Nanobody substitutions against an Intestinimonas TusA family sulfurtransferase

The target is a TusA family sulfurtransferase from Intestinimonas: MAVEIDAMGRACPMPVVLAKQALDGGERDVTVVVDNQIAVENLTRLAESQGMTAVSAPREGGFAVRITGERRAAP

The starting nanobody, numbered sequentially along its chain: QVQLQESGGGLVQPGGSLRLSCAASGSSIKYMLMGWYRQAPGKQRELVAAISAGGNPYYADSVKGRFTISRDNAKNTVYLQMNSLKPEDTAVYYCTAISYRPSAEYWGQGTQVTVSS

Predicted complex (target, then binder):
Amino acid sequence: MAVEIDAMGRACPMPVVLAKQALDGGERDVTVVVDNQIAVENLTRLAESQGMTAVSAPREGGFAVRITGERRAAP
Amino acid sequence: QVQLQESGGGLVQPGGSLRLSCAASGSSIKYMLMGWYRQAPGKQRELVAAISAGGNPYYADSVKGRFTISRDNAKNTVYLQMNSLKPEDTAVYYCTAISYRPSAEYWGQGTQVTVSS
């Protein structure tokens, strides 16, 4: 059900690209591990654009950004 | 479980073009993020281009407008069309594939691209 994506050491735009691919593939509980705050901000923005929630927390050497929820439903 | 084999590298003059191919075997690339990295002598490996499973391409600033990544899932192959080549593009180019269920990252052995007069 949940997936973890290791994006430590990956430059922009790879953390967001990997996360979006998982979300487009139907995943709804995705954690992305990153090593810089810009990636955290971009992942948060991605989650918001999808109507989902992003929560970040420290992880050894970086951050874990957990994206959860349902994508915004069509009317 | 995925093996990646690059081809199409070689020697080309500045301003020339090359098309790299990356043939995958062992498993389908249909659900994988595919990419190209390069490494010049004495430099760190850098992302050149990536293409998501859904077909959305991404490029490093240094190659935007000159390189085009594409995928053909039916042939299990990814391509990099390189136009307007510069000496600075000289490097070994590696094909990559990334999956997340299960989490895995695969690399080819690389193909040399040399841009010189």

Everything said here about structures and binding comes from computed predictions, not measurements.

The first mutant, A50Y in CDR2, left predicted affinity about the same. The binder's Ala50 had only grazed target Met14, whereas tyrosine lay against target Pro13, Met14 and Val17. Binder Ile98 and Tyr100 also picked up contacts with target Gln21, and Tyr100 hydrogen-bonded to the backbone of target Gly25. However, binder Ala53 lost its hold on Gln21 and binder Tyr58 left Val17, so gains and losses probably cancelled. The starting design stayed the running best.

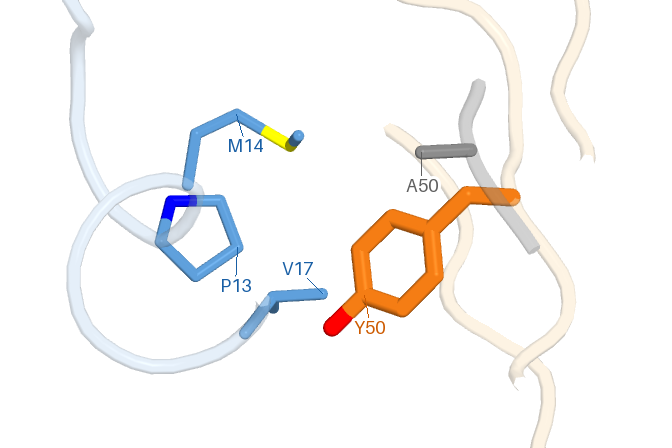
A50Y near target Pro13, Met14 and Val17, with the old side chain gray, the new one orange and target residues blue. In every panel, a dashed line is a polar contact in that particular model; some don't hold up in repeat predictions, and the text doesn't count them.

L33D/Y58F/I98L made the nanobody far less likely to bind, by the model, and no reliable complex emerged. In the starting design, Leu33 in CDR1 had covered Met14, Val17 and Leu18 on the target's helix, with binder Tyr58 against Val17 and binder Ile98 against Leu18. Burying an aspartate on that greasy surface is the obvious suspect, though the three substitutions could not be separated.

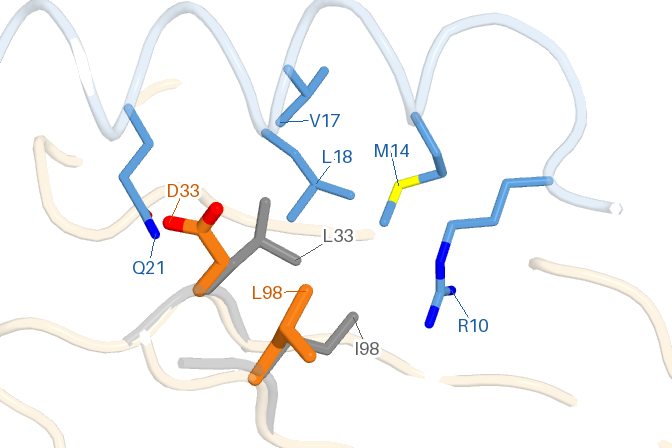
L33D and I98L, laid onto the earlier design's pose, near target Met14, Val17 and Leu18.

With L33I alone, predicted affinity fell sharply, and the model could not place the binder with confidence. Isoleucine is as hydrophobic as leucine but branches next to the backbone. That suggests the patch formed by target Met14, Val17 and Leu18 needed leucine's shape as well as its greasiness.

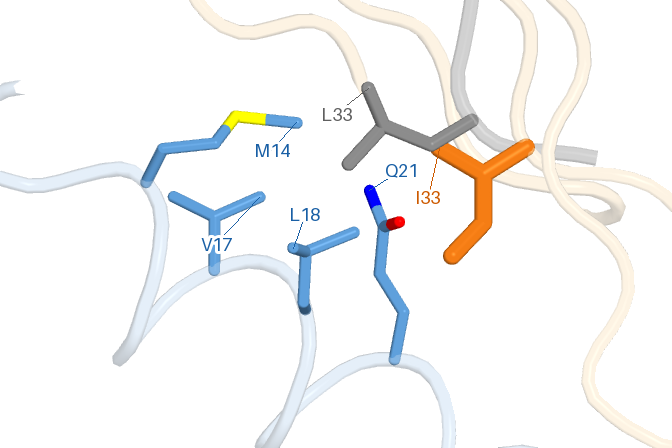
L33I beside target Met14, Val17, Leu18 and Gln21.

S52V/G54S/E105D increased predicted affinity and became the running best. In CDR2, Val52 rested against target Gln21, which serine had only brushed, and Ser54 touched and hydrogen-bonded to target Asp24, where glycine had made no steady contact. In CDR3, the shorter Asp105 kept the salt bridge to target Arg10. The backbone of binder Tyr31 gained a hydrogen bond to Gln21, while binder Ala53 stopped packing against that residue. The new CDR2 contacts were a plausible source of the gain, but no substitution was tested alone.

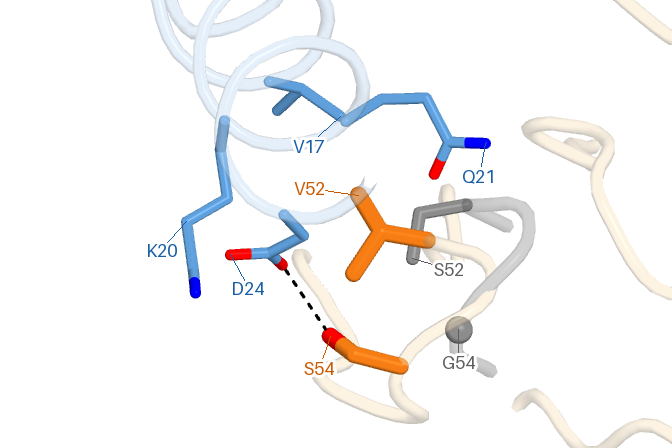
S52V and G54S near target Val17, Lys20, Gln21 and Asp24.

Y31D/Y58N/Y100D was expected to hurt badly, and it gave no dependable binding pose. Binder Tyr31 had bonded to target Gln21 through its backbone, Tyr58 had leaned on target Val17, and Tyr100 in CDR3 had spanned target Val3, Ala22 and Glu27. Replacing the rings with small polar groups removed packing surface, and Asp100 may have brought a like charge near Glu27. Any of the three could have contributed.

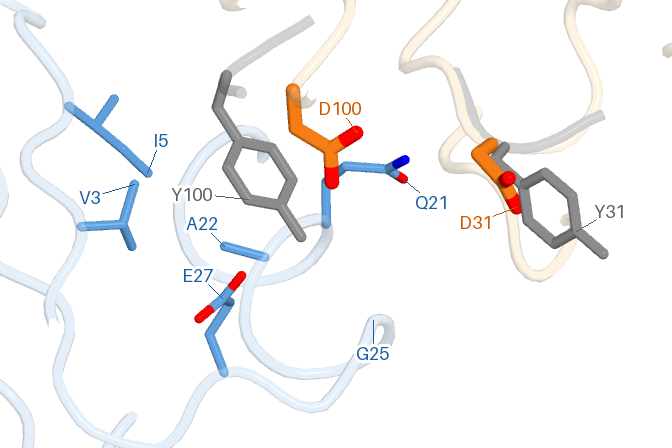
Y100D and Y31D, laid onto the earlier design's pose, near target Val3, Gln21, Ala22 and Glu27.

By the model, S54K was much less likely to bind, with no convincing complex. Binder Ser54 had hydrogen-bonded to target Asp24, so a positive charge might have seemed a natural partner. Lysine may have been too long for such a close contact, or been repelled by target Lys20 nearby.

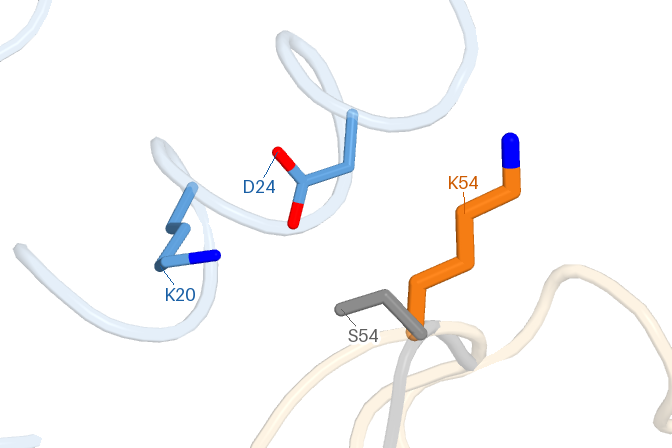
S54K beside target Lys20 and Asp24.

D105T brought a large decrease in predicted affinity and left the binder's position uncertain. Binder Asp105 had formed a salt bridge with Arg10, in a target loop. Threonine can hydrogen-bond but has no charge. Since glutamate and aspartate had both supported the bridge, the missing negative charge was the likely cause.

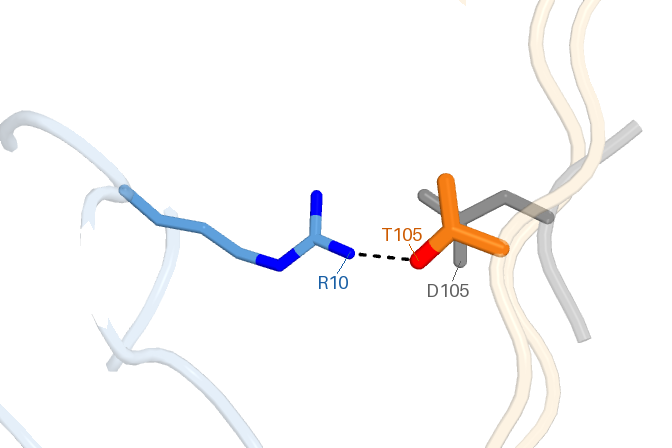
D105T next to target Arg10.

R101L, in CDR3, was also expected to hurt a great deal, and the prediction failed to settle on a complex. Binder Arg101 had paired with target Glu27. Leucine offers a carboxylate neither charge nor hydrogen bonds, so losing that pairing may explain the result.

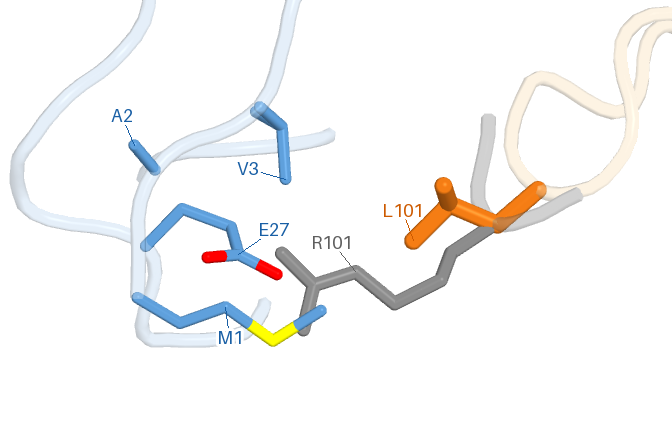
R101L near target Met1, Ala2, Val3 and Glu27.

Y100L made the nanobody more likely to bind, by the model, and was carried forward into the running best. Binder Tyr100 had lain across target Val3, Ala22 and Glu27, while leucine settled against Gln21 and Ala22 on the target's helix. A smaller, flexible aliphatic side chain apparently fitted between the helix and the neighboring strand better than a flat ring did.

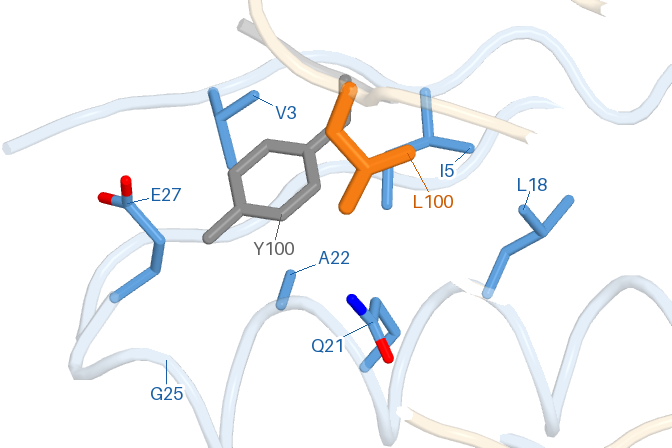
Y100L among target Val3, Ile5, Gln21, Ala22 and Glu27.

Predicted affinity dropped steeply for A50Y/R101K/D105N, which produced no trustworthy pose. In the running best, Ala50 only skimmed target Met14 and Val17, and Arg101 now just grazed target Val3, but Asp105 still bridged to target Arg10. A50Y had been neutral in the starting design, and R101K conserved charge. Neutralizing Asp105 was therefore the leading suspect, in line with D105T, although this mutant did not isolate it.

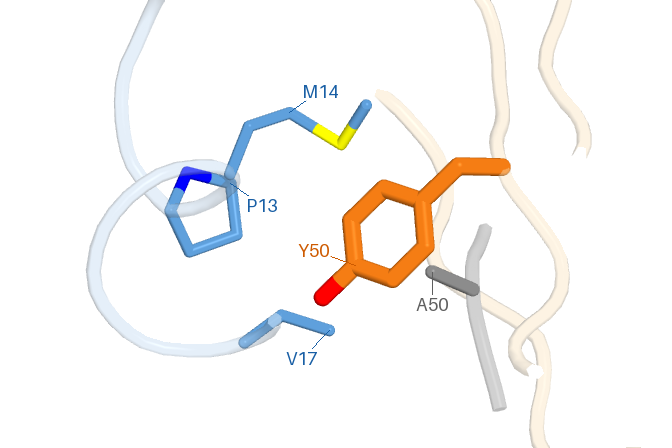
A50Y beside target Pro13, Met14 and Val17.

L33F left the binder far less likely to bind, by the model, and without a well-defined place on the target. Binder Leu33 had been touching target Met14, Val17, Leu18 and Gln21. A rigid phenyl ring was probably too bulky there. Together with L33I, this pointed to a closely fitted site where hydrophobicity alone was not enough.

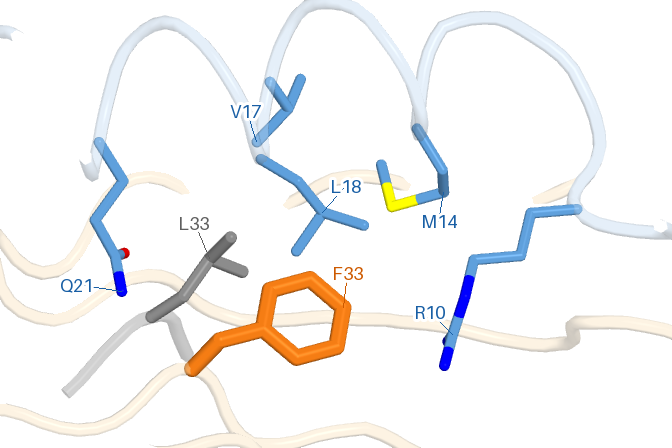
L33F near target Met14, Val17, Leu18 and Gln21.

Y58D in CDR2 was expected to hurt severely, and no credible complex was predicted. The ring of binder Tyr58 had rested on target Val17. Aspartate is short and prefers water, so it presumably could not cover that nonpolar surface, and having target Lys20 in the neighborhood did not rescue it.

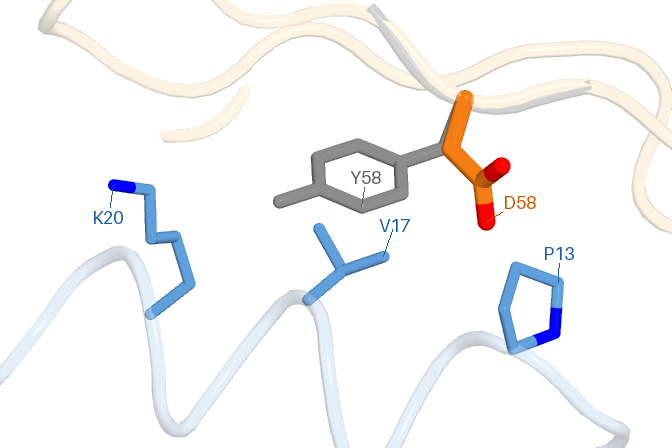
Y58D, laid onto the earlier design's pose, near target Pro13, Val17 and Lys20.

For L100V, predicted affinity decreased greatly. The model still placed the binder, but valine touched Ile5 on the target's strand instead of Gln21 and Ala22 on its helix. Binder Leu33 also lost contact with target Met14. Valine seemed too short to maintain leucine's helix contacts, so the benefit of shrinking tyrosine at this position had a limit.

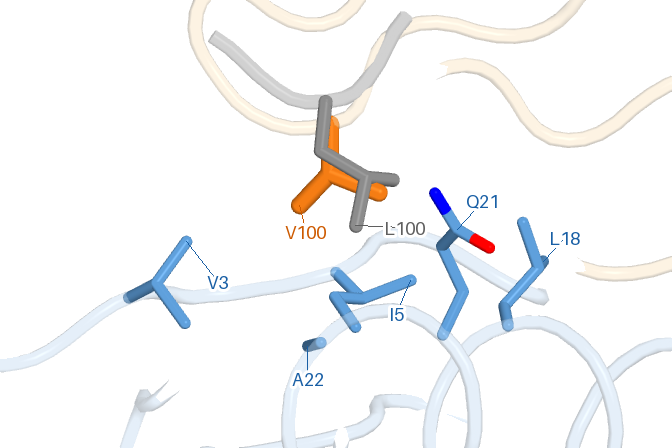
L100V near target Ile5, Leu18, Gln21 and Ala22.

V52D made binding much less likely, by the model. Binder Val52 had nestled against target Val17, Lys20 and Gln21, whereas aspartate ended up close to the like charge of target Asp24. Binder Ser54 lost its hydrogen bond to Asp24, and binder Tyr31 and Leu33 lost their contacts with Gln21, although binder Ala53 regained packing there. Repulsion and the loss of nonpolar contact probably disturbed the surrounding interface together.

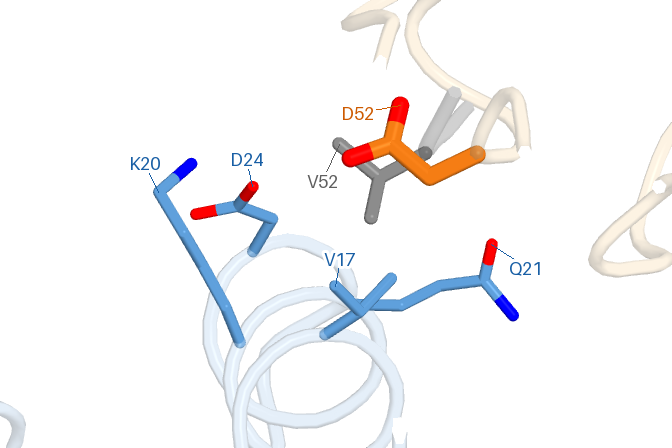
V52D among target Val17, Lys20, Gln21 and Asp24.

The CDR2 mutant V52S/A53S/N56S showed a large loss of predicted affinity and could not be positioned reliably. It gave up the contacts of binder Val52 with target Val17, Lys20 and Gln21. Binder Ala53 had bonded to Gln21 through its backbone, which serine could in principle also do, and binder Asn56 had only brushed target Lys20 and Asp24. Lost nonpolar packing was a reasonable guess, but the starting design had tolerated Ser52, so the contacts did not fully explain the collapse.

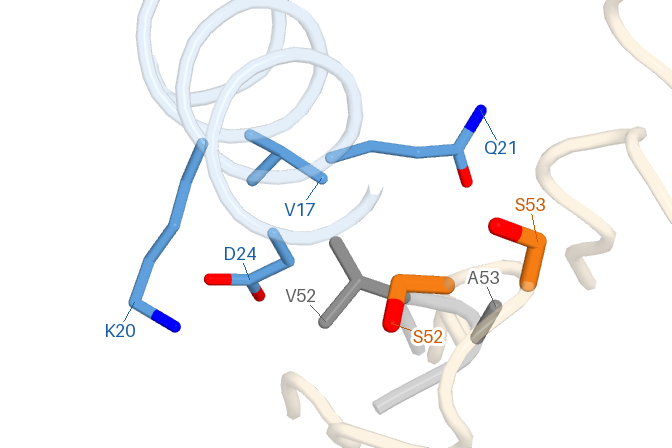
V52S and A53S near target Val17, Lys20, Gln21 and Asp24.

L33F/S54T/L100D was expected to hurt heavily, again with no dependable pose. L33F had already been damaging by itself, so little could be learned about the other two substitutions. Threonine added a methyl group where binder Ser54 had met target Asp24, and aspartate put a charge where binder Leu100 had lain against target Gln21 and Ala22.

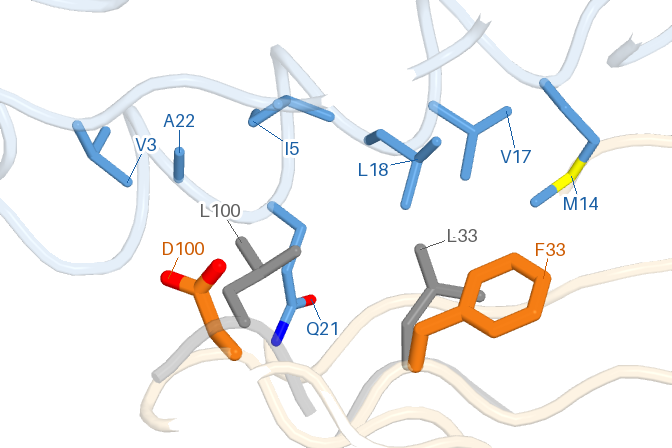
L33F and L100D, laid onto the earlier design's pose, near target Val17, Leu18, Gln21 and Ala22.

With D105G, the model rated binding far less likely and found no convincing arrangement. Glycine removed the carboxylate that had paired with target Arg10, and it may also have loosened CDR3. Every mutant with a neutral residue at binder position 105 had fared badly, which strengthened the case for that salt bridge.

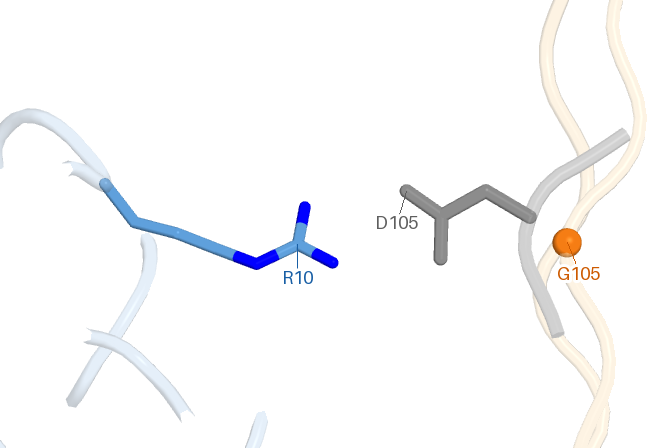
D105G, laid onto the earlier design's pose, beside target Arg10.

R101W sharply decreased predicted affinity and yielded no reliable complex. Binder Arg101 made only glancing contact with target Val3 in the running best, so direct contacts did not explain this. As with R101L, the mutant lost a positive charge near target Glu27, which may have mattered even without a steady salt bridge.

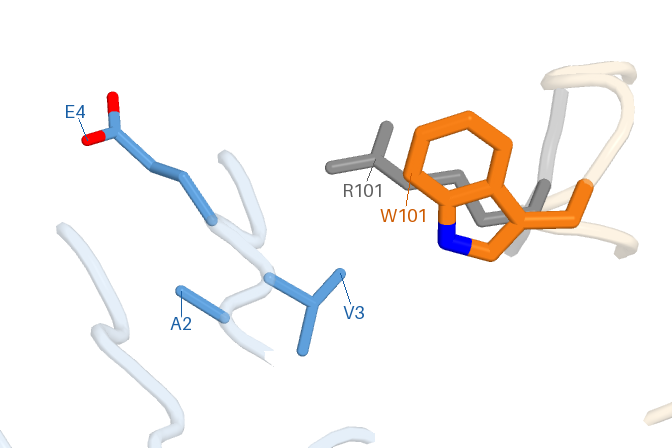
R101W, laid onto the earlier design's pose, near target Ala2, Val3 and Glu4.

A53V in CDR2 was expected to help, and it became the running best. Valine kept the backbone hydrogen bond that binder Ala53 had made to target Gln21 and added side-chain packing against Gln21 and target Asp24. Binder Tyr58 also reached target Lys20, while binder Leu33 lost target Met14 and binder Val52 lost target Val17. The extra methyl groups seemed to fill spare room beside the helix, outweighing those losses.

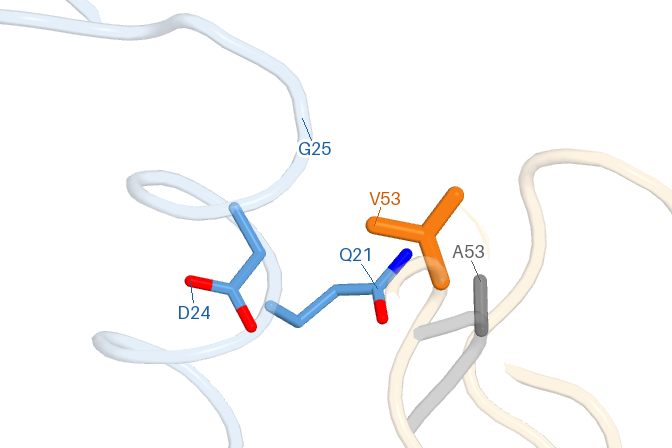
A53V beside target Gln21, Asp24 and Gly25.

The best design overall carried S52V/A53V/G54S/Y100L/E105D. It had a confidently modelled interface and was predicted to be far more likely to bind than the starting nanobody.

Its sequence was: QVQLQESGGGLVQPGGSLRLSCAASGSSIKYMLMGWYRQAPGKQRELVAAIVVSGNPYYADSVKGRFTISRDNAKNTVYLQMNSLKPEDTAVYYCTAISLRPSADYWGQGTQVTVSS

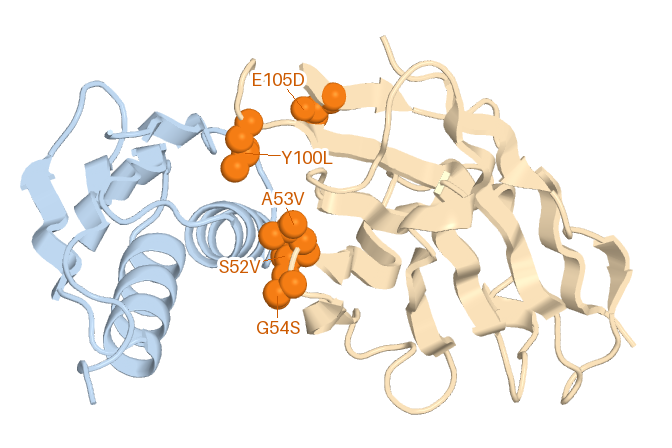
The whole final complex, with the target pale blue, the binder pale orange and the side chains that differ from the start as orange spheres.

For this target, the predictions favor close-fitting nonpolar cover along the helix from Met14 to Asp24. In the best design, binder Leu33 sat on target Val17, Leu18 and Gln21, flanked by framework Leu47 on target Pro13 and Met14, Tyr58 on target Val17 and Lys20, and Ile98 on target Leu18. Binder Leu100 reached target Ile5, Gln21 and Ala22. Leucine was the preferred shape at both 33 and 100, and valines suited binder positions 52 and 53.

The predictions also favor specific polar partners around that core. Target Gln21 took hydrogen bonds from the backbone at binder positions 31 and 53, and target Asp24 paired with a small hydroxyl side chain, Ser54. An acid at binder position 105 matched target Arg10, and binder Arg101 formed a salt bridge with target Glu27 in the best design.

By the model, the things to avoid are isoleucine or phenylalanine at binder position 33, a side chain as short as valine at 100, aspartate at 52 or 58, lysine at 54, and removal of the charge at 101 or 105.